Shaping a nanobody against PST_2887

We start with a nanobody of 124 residues, modelled against the uncharacterized protein PST_2887 from Stutzerimonas stutzeri. Every structure and outcome here comes from computation, and none from measurement.

The target: MKRVALQSSSLRSLGYDPEQQILEVEFSSGALYRYEAVPPEVVQALLEADSLGRHFNQVFKPQHYRYWRID

The starting binder: QLQLVESGGGLVQAGGSLRLSCTASGRTGSMGWFRQGPGKEREFVASISGSGGNTYYADSVKGRFTISRDNAKNTLYLQMNSLKSEDTAVYYCAKVNLLLILLFPNDTGGIDVWGKGTRVTVSS

The two are predicted to dock like this:
């Protein structure tokens, strides 16, 4: 999946597949995760947040999307 | 009518630095920089959220370029360090949708407000 690089202390890059609704997240640790069933409006809110890392931890993760690690 | 005016382009030697500015006539939301090199299509360089809190970069420029903004001045910046000859291009600022940039970074057909461009030439 193609990703866009971020300037964040915890997240390195993001990618999204709108047809499969899969969000791919590369963490600054090098870990790469895919989250399934992520609606595009959730991704839009994440991208527009004041702090991407804080929004990810405080808003996105508590939605408990199923995910798996790819590396 | 929203207007965008780029400035700060010029001739610089490889390894050098240059800072571009883009002044908007009003509030813009999310913004981005694009560039078009000789004989190439316009390509994504960097984008920034409306608040300035989140930035996104093409892989080719990450670590060398920094996008920022001063919302009090309606001004977008691109700090370009460690310049290479392949960075030679006309640089454009634009109003963007961040999800569309994520999905289709080089598909500029959905962008409706562009600046006129500022030329950057990197000599060896």
């Amino acid at each position: 999946m193609k990703r866009v690089a971020l300037q964040s202390s915890s997240l390195r890059s993001l990618g999204y597949d709108p047809e499969q609704q899969i969000l791919e997240v590369e963490f600054s640790s090098g870990a790469l995760y895919r989250y399934e069933a992520v609606p595009p409006e959730v991704v839009q809110a994440l991208l527009e947040a004041d702090s991407l890392g804080r929004h990810f931890n405080q808003v996105f993760k508590p939605q408990h999307y199923r995910y798996w690690r790819i590396d | 009518q929203l207007q965008l005016v780029e400035s700060g382009g010029g001739l610089v030697q490889a390894g050098g630095s240059l800072r571009l500015s883009c002044t908007a006539s009003g509030r813009t939301g999310s913004m981005g920089w694009f560039r078009q090199g000789p004989g190439k299509e316009r390509e994504f360089v960097a984008s920034i959220s409306g608040s300035g809190g989140n930035t996104y970069y093409a892989d080719s420029v990450k670590g060398r370029f920094t996008i920022s903004r001063d919302n009090a001045k309606n001004t977008l910046y691109l700090q370009m360090n460690s310049l290479k000859s392949e960075d030679t291009a006309v640089y454009y600022c634009a109003k963007v949708n961040l999800l569309l940039i994520l999905l289709f970074p080089n598909d500029t057909g959905g962008i409706d407000v562009w600046g006129k461009g500022t030329r950057v030439t990197v000599s060896s």

Numbering runs sequentially along each chain, without an antibody scheme. Binder Y56 lies against target V4, L6, L47 and L52. The binder's L98, L99, L102 and L103 spread over a largely hydrophobic surface that includes target V4, Y16, P18, V43 and L47. Binder S30 and S51 hydrogen-bond to target E48 and D50 respectively, while binder N54, Y56 and Y57 bond to the target's backbone. Each step makes replacements in the binder, working from the running best.

We begin with I101V and F104Y, where neither old residue keeps a steady hold on the target. Is weaker binding predicted? No; slightly better binding is predicted, and both are kept. V101 still has no steady partner, Y104 grazes target P18, and binder S49 settles against target E48. These small changes do not tell us which replacement helps.

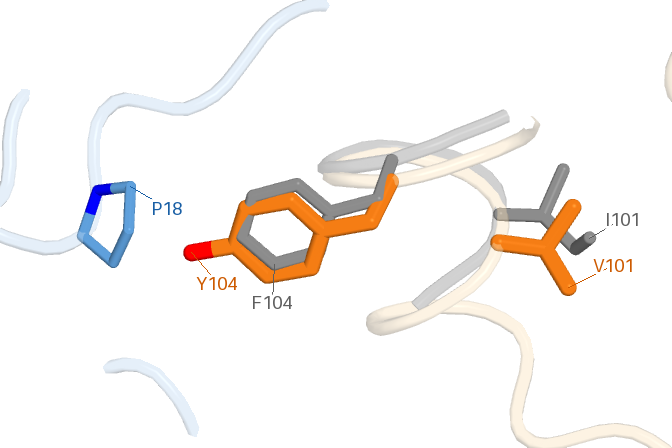
I101V and F104Y near target P18, with old side chains gray, new ones orange and target residues blue. Only one of the repeated predictions is pictured each time, with dashes for its possible hydrogen bonds; the text follows the consensus of the predictions, so the two can differ.

Next come S30N and S49T. Binder S30 hydrogen-bonds to target E48, and S49 rests against that same glutamate. Does the pair hurt or help predicted binding? Neither, so the running best stands. T49 keeps its contact, but N30 only brushes the glutamate. Binder K62 gains bonds to the target's backbone while S51 loses its bond to target D50, so gains and losses may cancel.

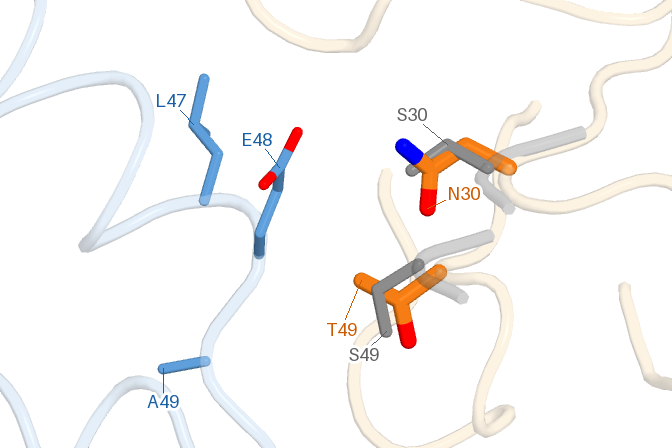
S30N and S49T beside target L47, E48 and A49.

T55A removes the hydroxyl from a threonine that hydrogen-bonds to target Q7. Is it expected to enhance or reduce affinity? It is expected to enhance it slightly, and is carried forward. A55 bonds to target Q7 backbone to backbone, and binder Y57 gains a bond to that glutamine too. The hydroxyl seems dispensable when the main chain supplies the contact.

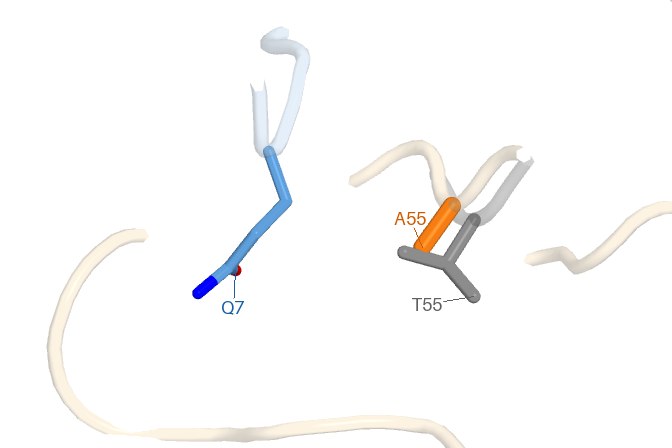
T55A beside target Q7.

Now take A55T with D107P. Binder A55 has that backbone bond to target Q7, and D107 has no lasting contact. Would these make the binder better? Probably, yes, and this becomes the running best, with threonine restored. T55 and P107 lightly touch target Q7 and K2 respectively. Binder S51 regains target D50 and L103 reaches target V4, though Y57 loses its hydrogen bonds. Proline may steady the leucine-rich loop, but the two replacements are not separated here.

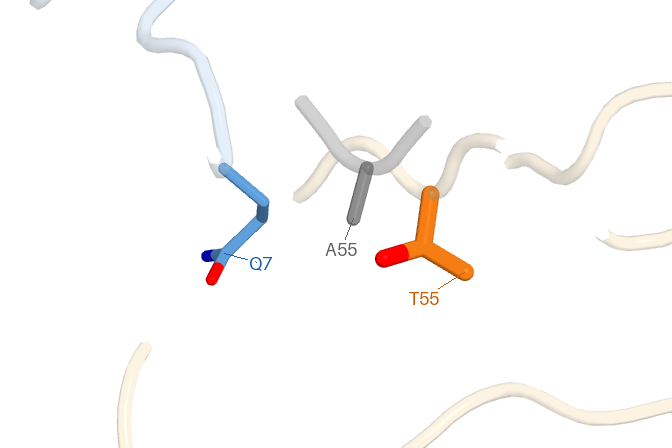
A55T beside target Q7.

Consider S30N alone, where the serine now only skims target E48. Is the variant predicted to gain or lose affinity? Neither; predicted affinity is about the same, and it is set aside. N30 hydrogen-bonds to target E48, but binder S49 and L98 stop resting against that residue. The new bond may merely make up for lost packing.

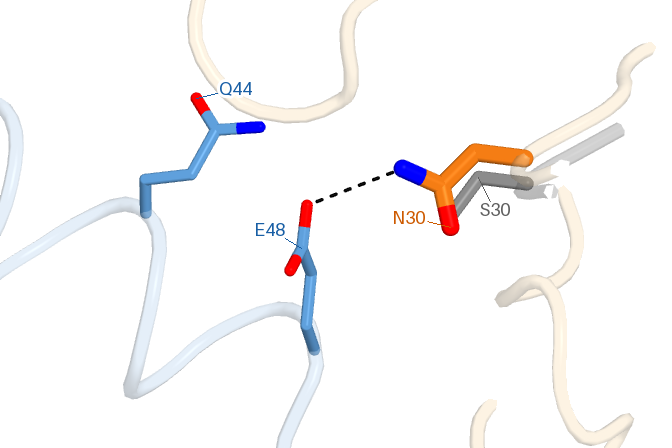
S30N with target Q44 and E48.

G53K puts a lysine where glycine just reaches target D50. Is this variant predicted to bind less well than the running best? No, comparable binding is predicted, and glycine stays. K53 lies against target D50 and forms a salt bridge with it, while binder L102 loses target V4. Opposite charges attract, but the cost of shedding water and ordering a lysine may absorb the benefit.

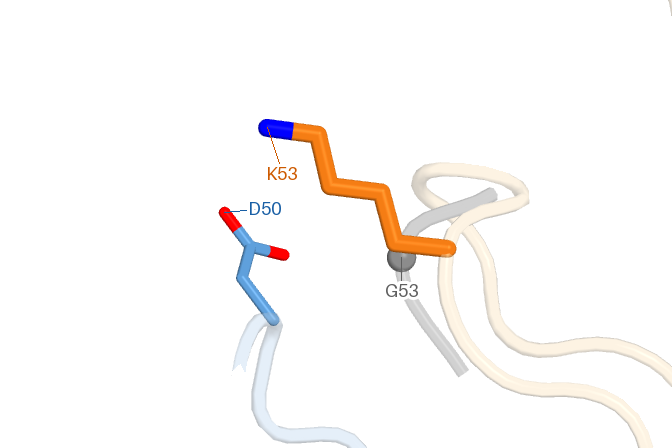
G53K beside target D50.

Turn to N54V and L103R. Binder N54 bonds to the backbone of target L47 and A49, and L103 nestles against target R3, V4, Y16 and L47. Do these replacements hurt or help? They are predicted to hurt binding, and are dropped. The pose shifts: V54 meets target V4, L6, L47 and L52, while R103 touches target P18 and forms a salt bridge with target E19. Binder Y56 also loses its bond to the target's backbone. The new contacts apparently cannot repay the lost hydrogen bonds and leucine packing.

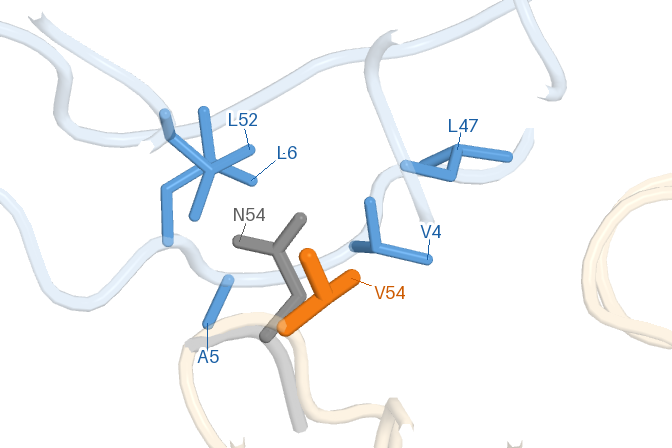
N54V with target V4, A5, L6, L47 and L52, the old binder overlaid on the new pose.

What about N97D with P107D? Binder N97 grazes target Q44, and P107 grazes target K2. Is the pair expected to enhance or reduce affinity? It is expected to reduce it greatly, so neither is kept. D97 hydrogen-bonds to target Q44, D107 finds no steady partner, and binder S49, S51 and L103 lose contacts. Losing the proline could loosen the loop, and added negative charge may be unwelcome on a face bearing target E48 and D50.

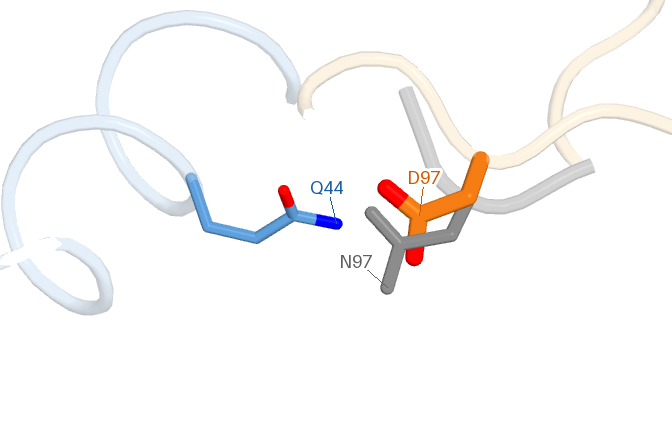
N97D beside target Q44.

Our next step is L99R with L102Y. Binder L99 sits against target P40, V43, Q44 and L47, its backbone bonding to that glutamine, and L102 covers target V4 and L47. Would these make the binder better? Probably not; it looks far worse, and the leucines stay. The model finds no reliable placement for this variant, so we cannot read new contacts. A charge and a bulkier ring plausibly fit this hydrophobic patch poorly, though either could be responsible.

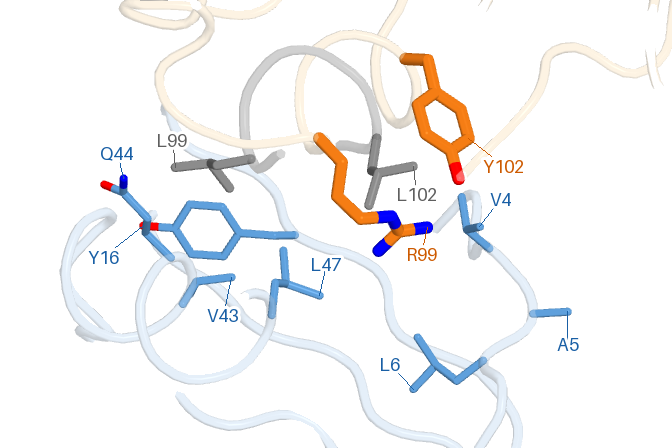
L99R and L102Y with target residues including V4, Y16, V43, Q44 and L47.

Take P107D with G109D. Binder P107 lightly touches target K2, and G109 has no regular partner. Is this variant expected to gain or lose affinity? It is predicted to lose a great deal, and is discarded. Neither aspartate steadily contacts the target, yet binder Y56 loses its bond to target L47, and L102 its packing there. An indirect effect on loop shape seems likely. Both steps that remove P107 fare badly, which suggests the proline matters without isolating it.

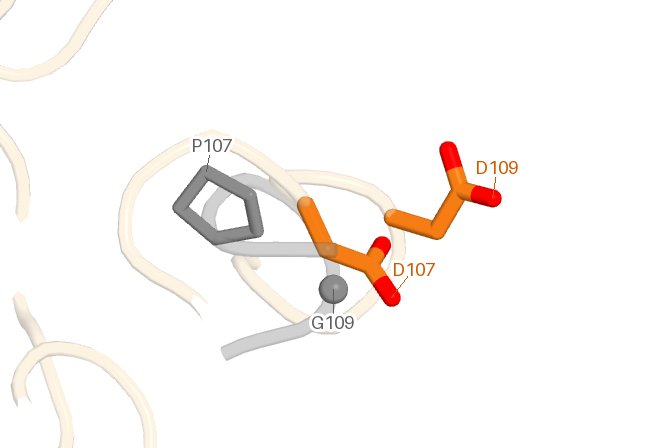
P107D and G109D, the old binder overlaid on the new pose, with no target residue near enough to draw.

S30N and S49T now come together on the present running best, where S30 brushes target E48 and S49 leans on it. Is weaker binding expected? No; better binding is expected, and both are carried forward. N30 hydrogen-bonds to target E48 while T49 keeps the packing. Since S30N alone made no difference on this background, threonine appears to contribute, perhaps by holding the contact that serine lost. The same pair was neutral before P107 arrived, so context seems to matter.

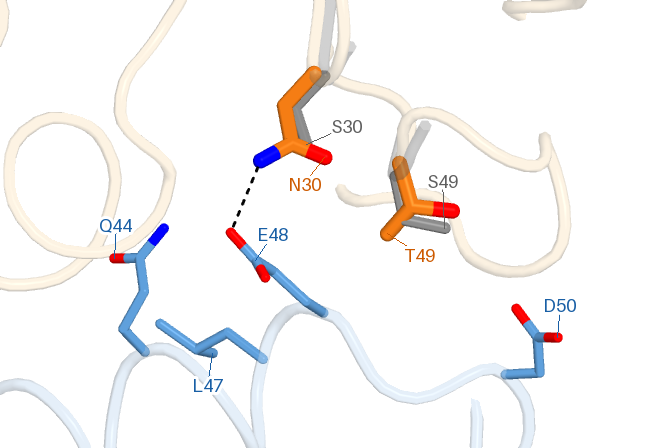
S30N and S49T with target Q44, L47, E48 and D50.

Y104V replaces a tyrosine that now lies against target Y16 and P18 and bonds through its backbone to target K2. Does it hurt or help predicted binding? It hurts, and tyrosine stays. V104 retains only target P18, and binder L102 slips off target L47. Valine is probably too short to span the surface that the ring covers.

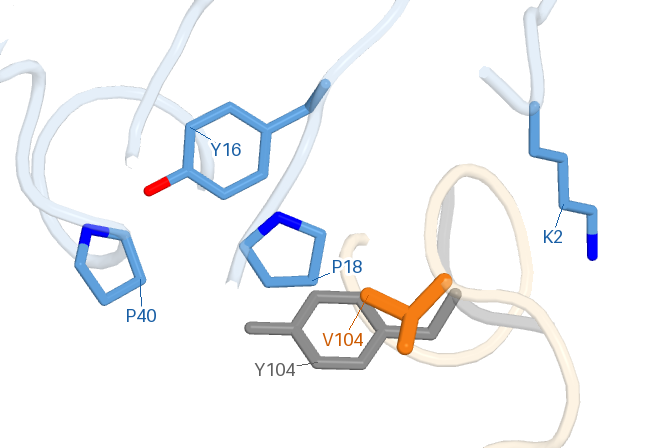
Y104V with target K2, Y16, P18 and P40.

Consider G53E and L102D. Binder G53 skims target D50, and L102 rests on target V4 and L47. Are these expected to enhance or reduce affinity? They are expected to reduce it sharply, and are not kept. No dependable pose emerges. We can only infer that aspartate suits the hydrophobic patch badly, that glutamate is repelled by target D50, or both.

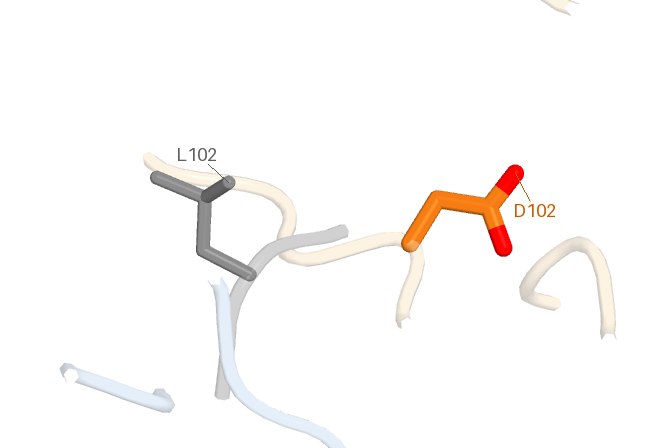
L102D, the old binder overlaid on the new pose, with no target residue near enough to draw.

Now take G50S and G109D, replacing binder glycines that have no steady contact with the target. Would they make the binder better? Probably, yes, and both are kept. Neither new residue gains a steady contact, and binder L99 loses its backbone bond to target Q44, so the contacts do not explain the improvement. D109 is evidently tolerable here, which casts more suspicion on P107D in their earlier pairing.

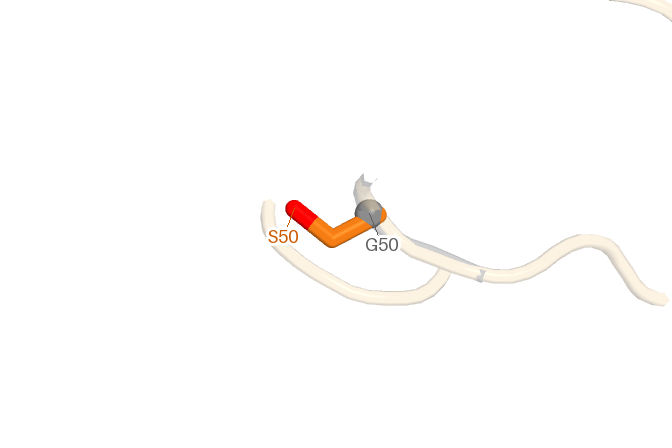
G50S, with no target residue near enough to draw.

That gives the overall best design, predicted to be far better than the start, with a confidently modelled interface. It carries S30N, S49T, G50S, I101V, F104Y, D107P and G109D.

Its sequence: QLQLVESGGGLVQAGGSLRLSCTASGRTGNMGWFRQGPGKEREFVASITSSGGNTYYADSVKGRFTISRDNAKNTLYLQMNSLKSEDTAVYYCAKVNLLLVLLYPNPTDGIDVWGKGTRVTVSS

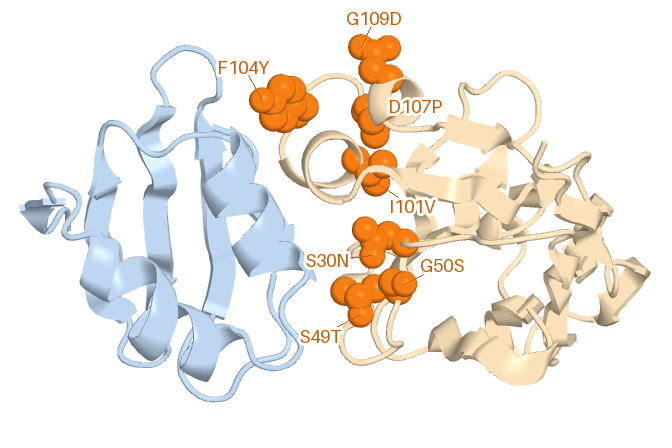
The whole final complex, target pale blue and binder pale orange, with side chains that differ from the start as orange spheres.

So what does this target want? The predictions favor a hydrophobic core: binder Y56 and leucines at 98, 99, 102 and 103, covering the surface around target V4 and L47, with an aromatic ring at binder 104 across target Y16 and P18. Around it they favor small, neutral polar side chains: binder N30 and T49 at target E48, S51 at target D50, and N54 at the backbone of target A49. Binder position 55 can reach target Q7 as threonine or alanine. Proline at binder 107 is worth keeping, probably for loop shape.

The predictions argue against shrinking binder 104 to valine, restoring aspartate at 107, or putting charges at 99, 102 or 103, although each of those charges was tried only alongside another replacement. They give little reward for a new salt bridge or hydrogen bond when existing packing is lost with it.